# Shaping a minibinder against a head-tail adaptor protein

The starting design was a 69-residue minibinder modelled against a head-tail adaptor protein from Hyphomicrobiales. Nothing was measured in a laboratory: the structures and the effect of every mutation are computed predictions.

Target sequence: MAGLLDTDDIQQLFGDIFSDIYGDGQLITVTMVRGPGGVQIPQESSVPCKVQVDRADESMRQSAGYTDTDVKLIILQSGLSDKEPDSDSIVVAQGRRWKVSGVRSDPARAAWIMRGIRQASE

Starting binder sequence: SLSEEEIRERLFLEKLEILKDKASERIKKKGNVDKEEVYKILIGLLESIGPDSEVIKENIKKMAKFLLN

The two are predicted to dock like this:
Amino acid sequence: MAGLLDTDDIQQLFGDIFSDIYGDGQLITVTMVRGPGGVQIPQESSVPCKVQVDRADESMRQSAGYTDTDVKLIILQSGLSDKEPDSDSIVVAQGRRWKVSGVRSDPARAAWIMRGIRQASE
Amino acid sequence: SLSEEEIRERLFLEKLEILKDKASERIKKKGNVDKEEVYKILIGLLESIGPDSEVIKENIKKMAKFLLN
């Protein structure tokens, strides 16, 4: 038997305990939809999230293309329902926009951890 | 007055103590829990998301040792 707290139990427990120390933000996912004339156009869909913006860690600082404006983004998985960040996603937090890169989950699937590449304000 | 980093660190430690207590309760209720697996998962999670400080790292280790015993 896995013999341990159910993964959903850990995810929910962590979200319940820690969510109020994370800031409010938005996770923007991008999908391609069919527009007039059959042209594919991007469509953004936004969902509220609990997010922490931290300084990039050593692994991120050693990544190709790293700049001093890159950050570590941590988003709680509880409360996101079926939404997942990917390399097309954008995170809005602290009045800034970050393009998502290098998404990984922790072993308990309680958080998404990713590199955020600062975007120009739009 | 405390810096934002010091405030976040203290809040994380408070939440860590709550996590320790609630995880201990759930381990006792389930009765058939692989404590080594819980330790490994919680360490990995908390080190991924916690403030990067030695105080936090030490308290994560203490919590995990408590849950193993």

The binder's helix 1 lay along a hydrophobic helical surface formed by target L13, I17, F18 and I21, with salt bridges to target D9, D20 and R55. Helix 2 covered target I10 and F14 and reached the strands and loop bearing I74, D106, A110 and I113. The turn between these helices sat near the target's N-terminus.

Each variant was made from, and compared with, the best design so far, called the baseline. Mutations always refer to the binder.

## The rim near the target's N-terminus

The first variant was I18→W/N32→I. In helix 1, I18 had rested against target I17, while loop residue N32 only grazed target G3 and L4. The predicted effect was negative. The tryptophan hardly reached I17, the new isoleucine found no steady partner, and binder K30 lost its hydrogen bond to the target L4 backbone. Neither hydrophobic replacement appeared to gain useful burial, though their effects could not be separated.

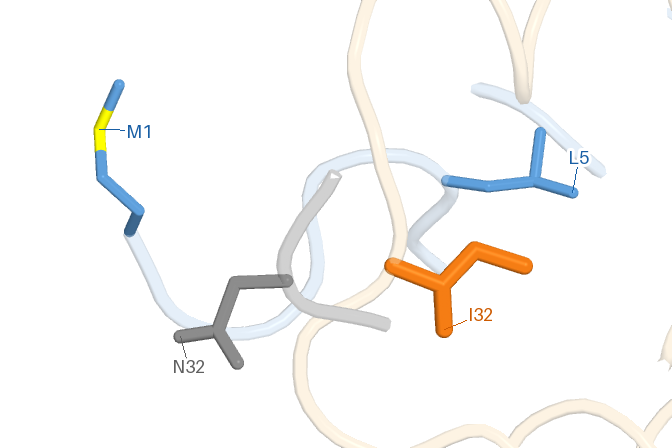
N32→I near target M1 and L5, with the old side chain gray, the new one orange and target residues blue. Dashes in these pictures mark polar contacts in a single prediction; the text goes by what most predictions agree on, which may be fewer bonds.

D34→Y changed another loop residue, one that brushed target A2, G3 and L4. It was predicted to be tolerated, without improving on the baseline. The tyrosine only skimmed target L5, and the same K30 hydrogen bond disappeared. This side chain was probably too peripheral to matter much.

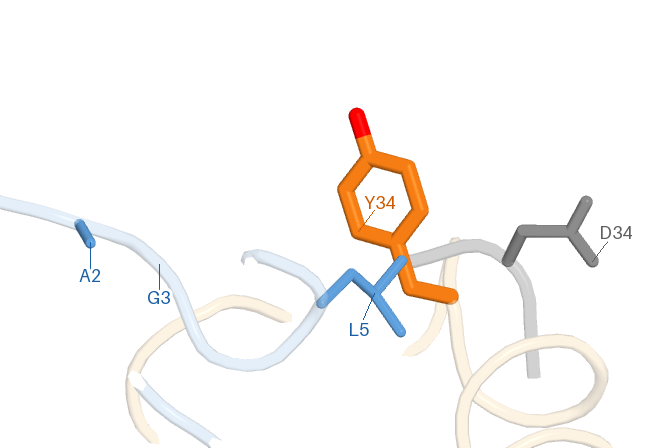
D34→Y beside target A2, G3 and L5.

## The faces of the two helices

K22→L/L45→R altered both helices. K22 had lain against target L13 and I17, and L45 against target F14, D106 and A110. Predicted affinity decreased sharply, and the binder could no longer be placed with confidence. Putting a charge against F14 was a plausible cause, even with acidic D106 nearby, but the loss of the lysine may also have contributed.

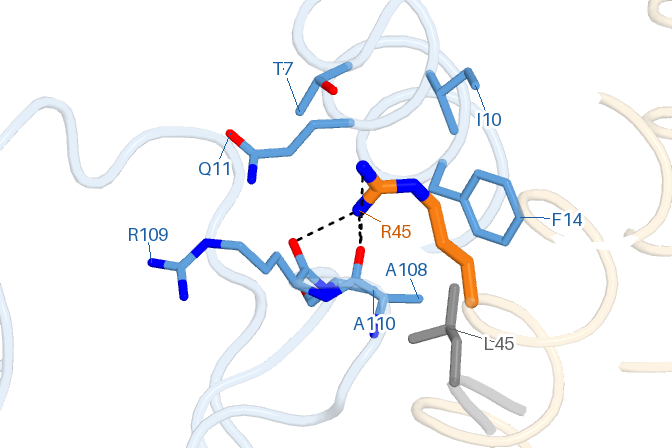
L45→R with target I10, F14, A108, R109 and A110 among the surrounding residues.

L19→H replaced a helix 1 leucine nestled among target L13, I17 and F18. The result was a predicted loss. The binder shifted, and the histidine kept I17 but left L13 and F18 to hydrogen-bond with target D20. The new polar bond apparently did not repay the hydrophobic contact given up.

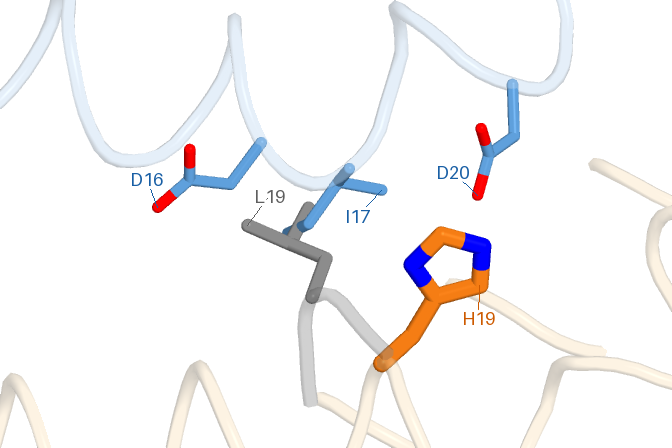
L19→H near target D16, I17 and D20, with the old binder overlaid on the new pose.

Next came L46→Y/I49→E in helix 2. L46 had lightly touched target F14 and F18, while I49 sat against target F14 and I74. The pair was predicted to be damaging, and no reliable pose emerged. A carboxylate would be costly to bury between such nonpolar residues, although the bulkier tyrosine could have been responsible too.

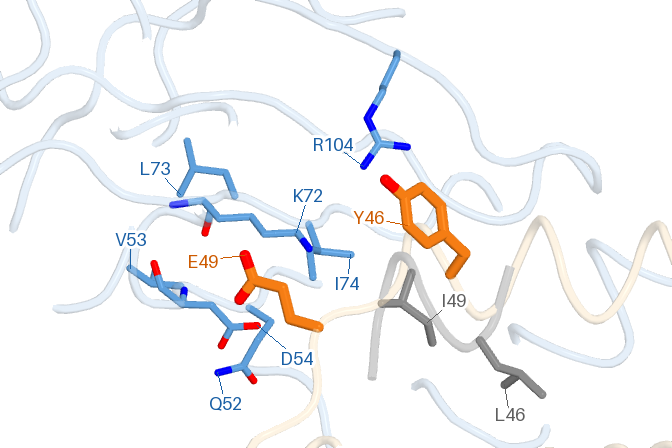
L46→Y/I49→E overlaid on the earlier pose, with target Q52, D54, K72 and I74 among the residues drawn.

L16→D changed a helix 1 residue that made only glancing contact with target F18. The predicted effect was strongly negative, leaving the binding pose uncertain. So faint a contact did not explain this. Perhaps the leucine supported the binder's own fold, or a charge was unwelcome beside the hydrophobic patch.

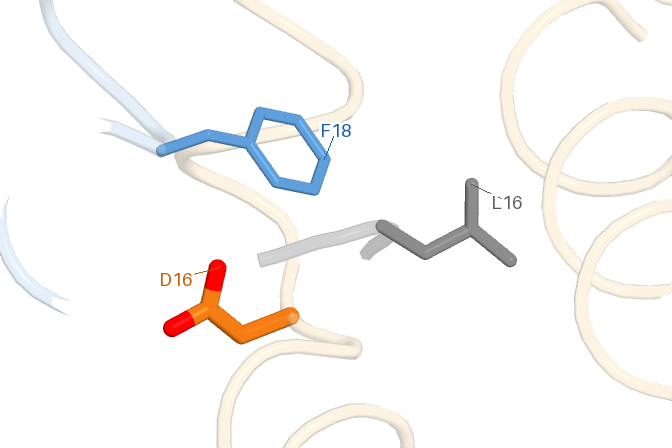
L16→D beside target F18, with the variant overlaid on the earlier pose.

In L19→F/S48→V, the leucine facing target L13, I17 and F18 became aromatic. S48, in helix 2, had touched target I113 and hydrogen-bonded through its backbone to target K72. Predicted affinity increased greatly, and this variant became the baseline. In a shifted pose, F19 kept the leucine's partners and added target F14. V48 met target F14 and F18, with backbone hydrogen bonds to target Y22 and Q52. Fuller nonpolar coverage of the target's phenylalanines was the likely benefit, but neither mutation could be credited alone.

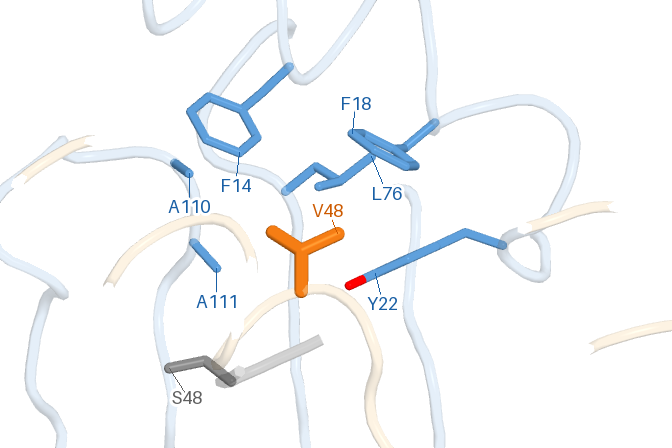
S48→V near target F14, F18, Y22, A110 and A111, with the old binder overlaid on the new pose.

L16→K/E47→V was made on this baseline. L16 still just brushed target F18, while E47, in helix 2, formed a salt bridge with target R104 and lay against target D106 and I113. A large predicted loss followed. The lysine remained marginal to the interface, and the valine had no lasting target contact. Losing the salt bridge may have mattered, but so may the charge at position 16, as the earlier aspartate suggested.

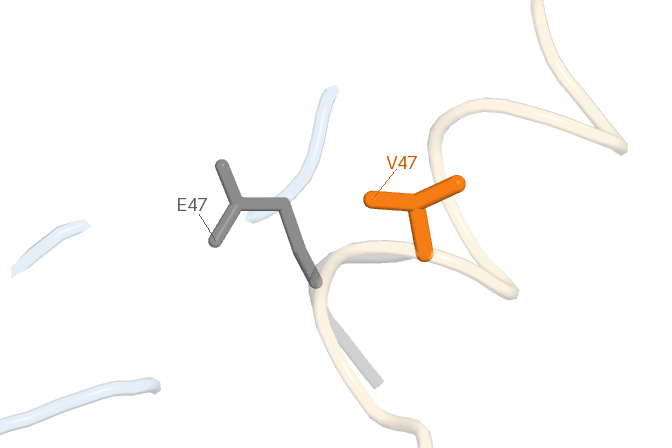
E47→V, with the old binder overlaid on the new pose and no target residue close enough to be drawn.

K15→F replaced a helix 1 lysine whose chain ran across target I17, F18 and I21 and whose tip paired with target D20. Predicted affinity decreased. The binder moved, and the ring settled among target L13, F14, I17 and F18, giving up I21 and the salt bridge. Lysine probably suited this boundary because it offered both a nonpolar stem and a charged end.

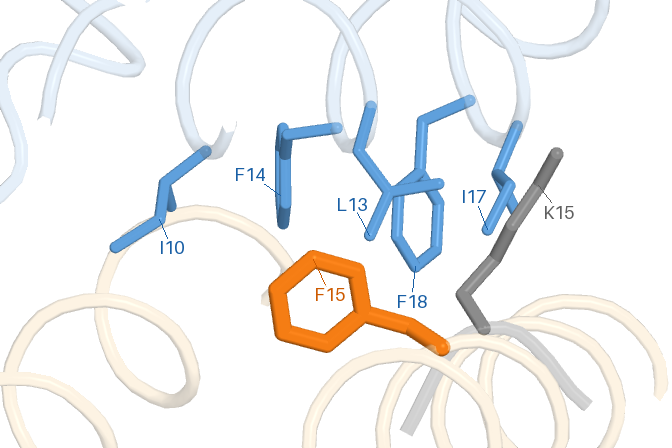
K15→F among target I10, L13, F14, I17 and F18, with the old binder overlaid on the new pose.

G50→F added a side chain in the loop after helix 2, where the glycine had skirted target Q52, D54 and I74. The predicted effect was negative. The ring leaned on Q52, while binder R8 lost its hydrogen bonds to that residue and to the target I21 backbone. This fairly polar spot may have offered little to an aromatic group, and glycine's flexibility may have helped the helix end.

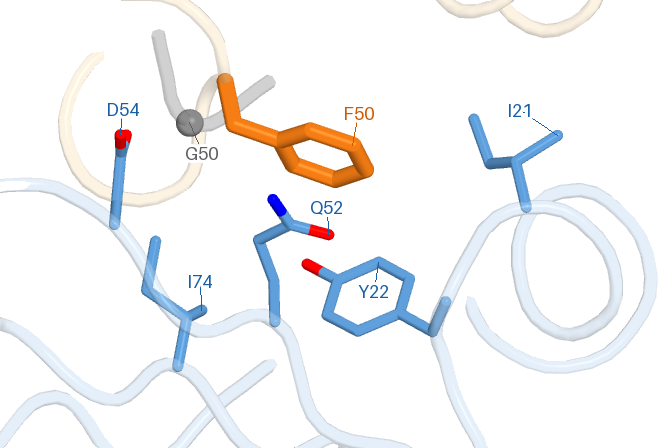
G50→F near target I21, Y22, Q52, D54 and I74.

## The aromatic patch and its borders

F12→N removed a helix 1 ring that rested on target F18 and I21. It was predicted to be severely damaging. The asparagine scarcely reached either residue, and binder R8 lost its hydrogen bond to the I21 backbone. A small polar side chain presumably left this part of the patch poorly covered.

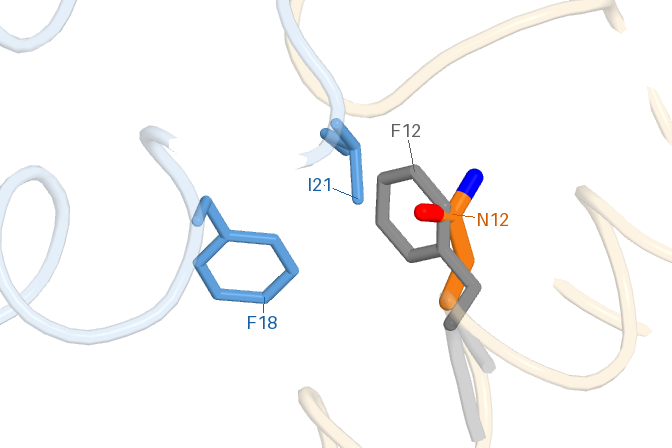
F12→N beside target F18 and I21.

L45→V shortened a helix 2 residue that now contacted target F14 and F18. This brought a predicted gain, and the valine joined F19 and V48 in the baseline. The pose shifted, with V45 fitting against target F14, D106 and A110. Binder E5 regained the starting design's salt bridge to target R55, and binder R8 formed one with target D54. The smaller side chain may have let the binder seat better, with benefits well beyond the mutated site.

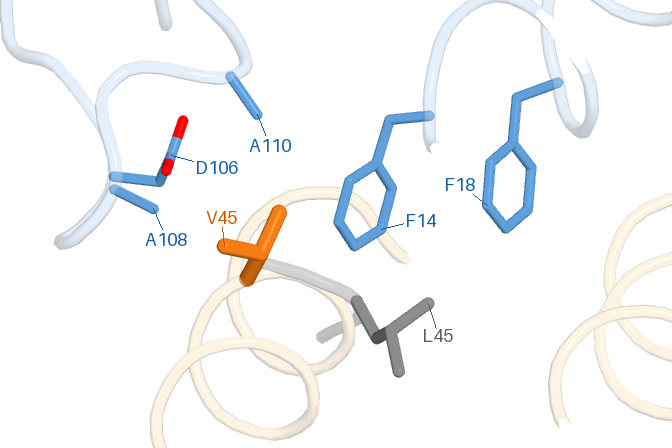
L45→V among target F14, F18, D106, A108 and A110.

L11→R/F12→L changed neighbors in helix 1, which lay against target I21 and F18, respectively. Predicted affinity fell steeply. The arginine made no stable target contact, and the leucine touched I21 instead of F18. The binder shifted and lost its salt bridges to target R55 and D54. Either substitution could have loosened this end of the helix.

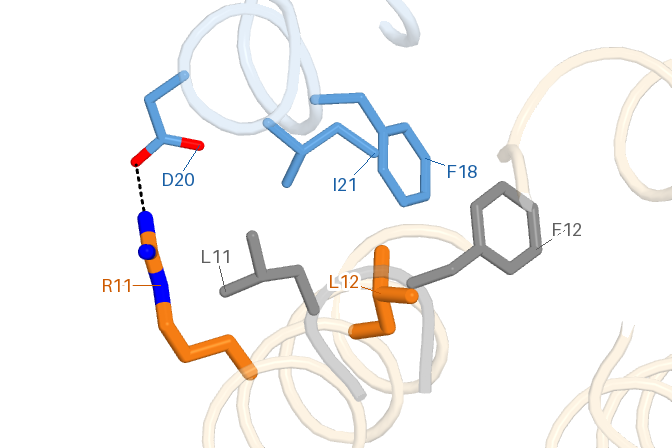
L11→R/F12→L near target F18, D20 and I21.

K22→Q/V45→L neutralized the lysine lying on target I17 and restored leucine where valine met target F14, D106 and A110. The predicted effect was strongly negative. In the altered pose, the glutamine touched target L13, the leucine kept only F14, and the binder loop lost its contacts with target G3. Undoing the valine probably accounted for part of the loss, while the glutamine's share remained unclear.

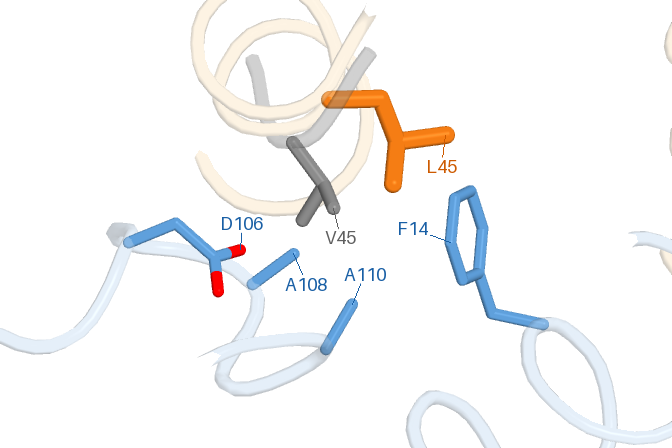
V45→L near target F14, D106, A108 and A110.

L11→I swapped the leucine against target I21 for its isomer. This was predicted to be damaging. The isoleucine still met I21 and no other contact changes stood out, so the contacts gave no explanation. Branching close to the backbone may have been less comfortable at this point in the helix.

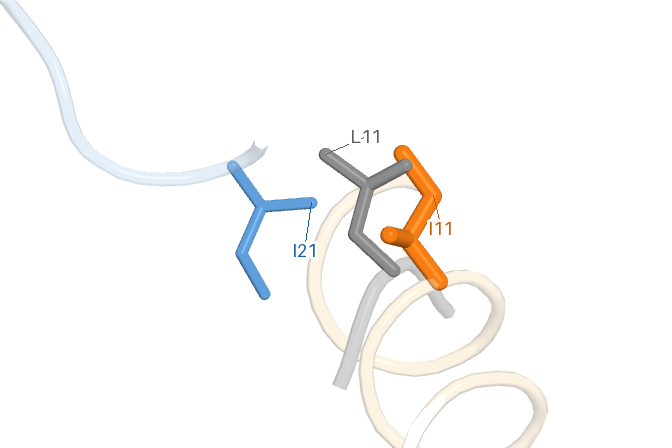
L11→I beside target I21.

F12→N was then tried on the V45 baseline, where the ring's partner was target F18. Again there was a large predicted loss. The asparagine only grazed target I21, and the binder shifted, losing the contacts of its E5, R8 and L11 with target R55, Q52 and I21, respectively. The ring seemed to help hold this end of helix 1 in place.

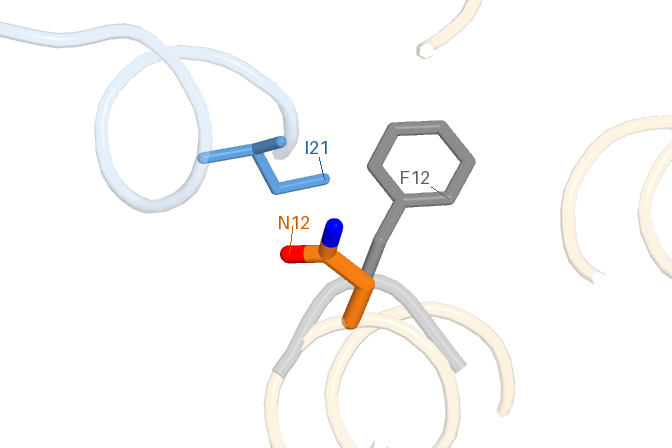
F12→N near target I21, with the old binder overlaid on the new pose.

F12→N/A23→L combined removal of that ring from target F18 with enlargement of a helix 1 alanine that lightly touched target L13. Predicted affinity was essentially unchanged, so the baseline stayed. The asparagine remained peripheral, and the leucine brushed target L5, I10 and L13. In the shifted pose, binder F19 reached target F18. Comparison with F12→N alone suggested that A23→L compensated, perhaps by reseating the helix, but it was never tested with F12 intact.

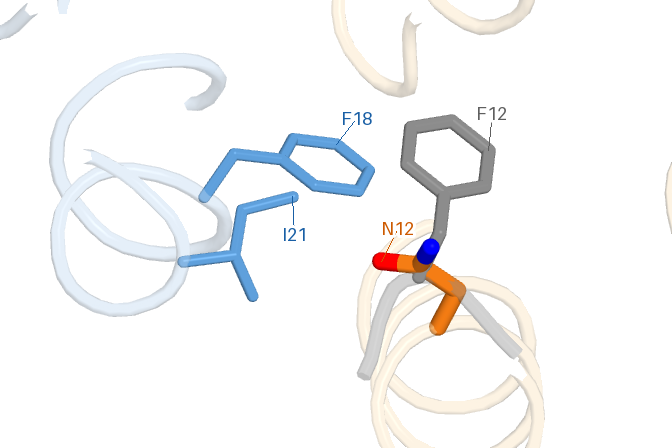
F12→N, from the variant also carrying A23→L, beside target F18 and I21.

E37→K reversed the charge of a helix 2 residue resting on target L4. The predicted effect was neutral, and the mutation was not kept. The lysine touched L4 just as the glutamate had, suggesting that the contact depended on the carbon stem they share.

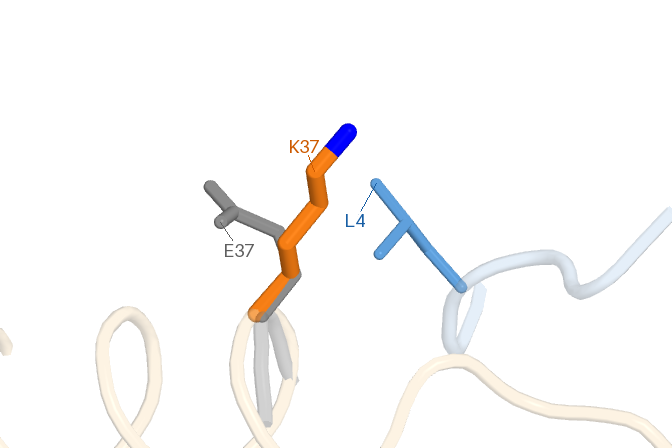
E37→K beside target L4.

## The resulting interface

The best design carried L19→F/L45→V/S48→V. Its predicted affinity was far higher than that of the starting design, and its interface was modelled with confidence.

Final binder sequence: SLSEEEIRERLFLEKLEIFKDKASERIKKKGNVDKEEVYKILIGVLEVIGPDSEVIKENIKKMAKFLLN

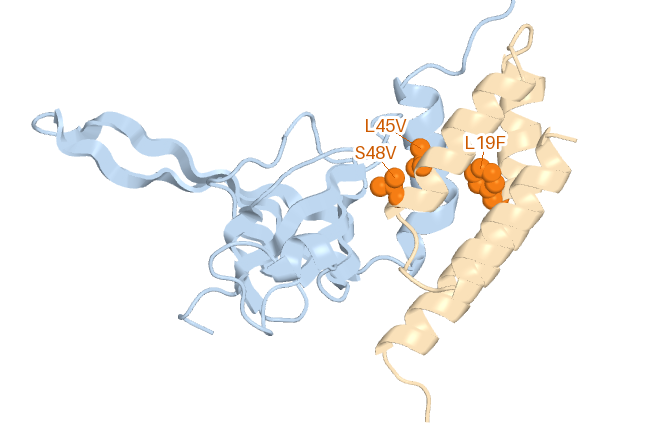
The final complex, with the target pale blue, the binder pale orange and the side chains that differ from the start as orange spheres.

The predictions favor close nonpolar coverage of target L13, F14, I17, F18 and I21. On binder helix 1, that means leucine at 11, phenylalanine at 12 and a hydrophobic residue at 19, where phenylalanine was advantageous together with valine at 48. The need for F12 depends on context, since leucine at 23 offset its removal. On helix 2, the predictions prefer compact valine to leucine at 45, against target F14, D106 and A110, while binder L42, L46 and I49 complete the cover over F14.

Around this core, the models favor charged residues facing complementary partners. Binder K15 spans the patch to reach target D20, and binder E5, R8, R26 and K30 pair with target R55, D54, D16 and D6/D9, respectively, although only K15 was tested directly. Positions 34 and 37 appear permissive.

The predictions argue against histidine at 19, aromatic rings at 15 or 50, and a small polar residue at 12 without compensation. They also disfavor charge at 16 and, on the less certain evidence of paired mutations, at 11, 45 and 49.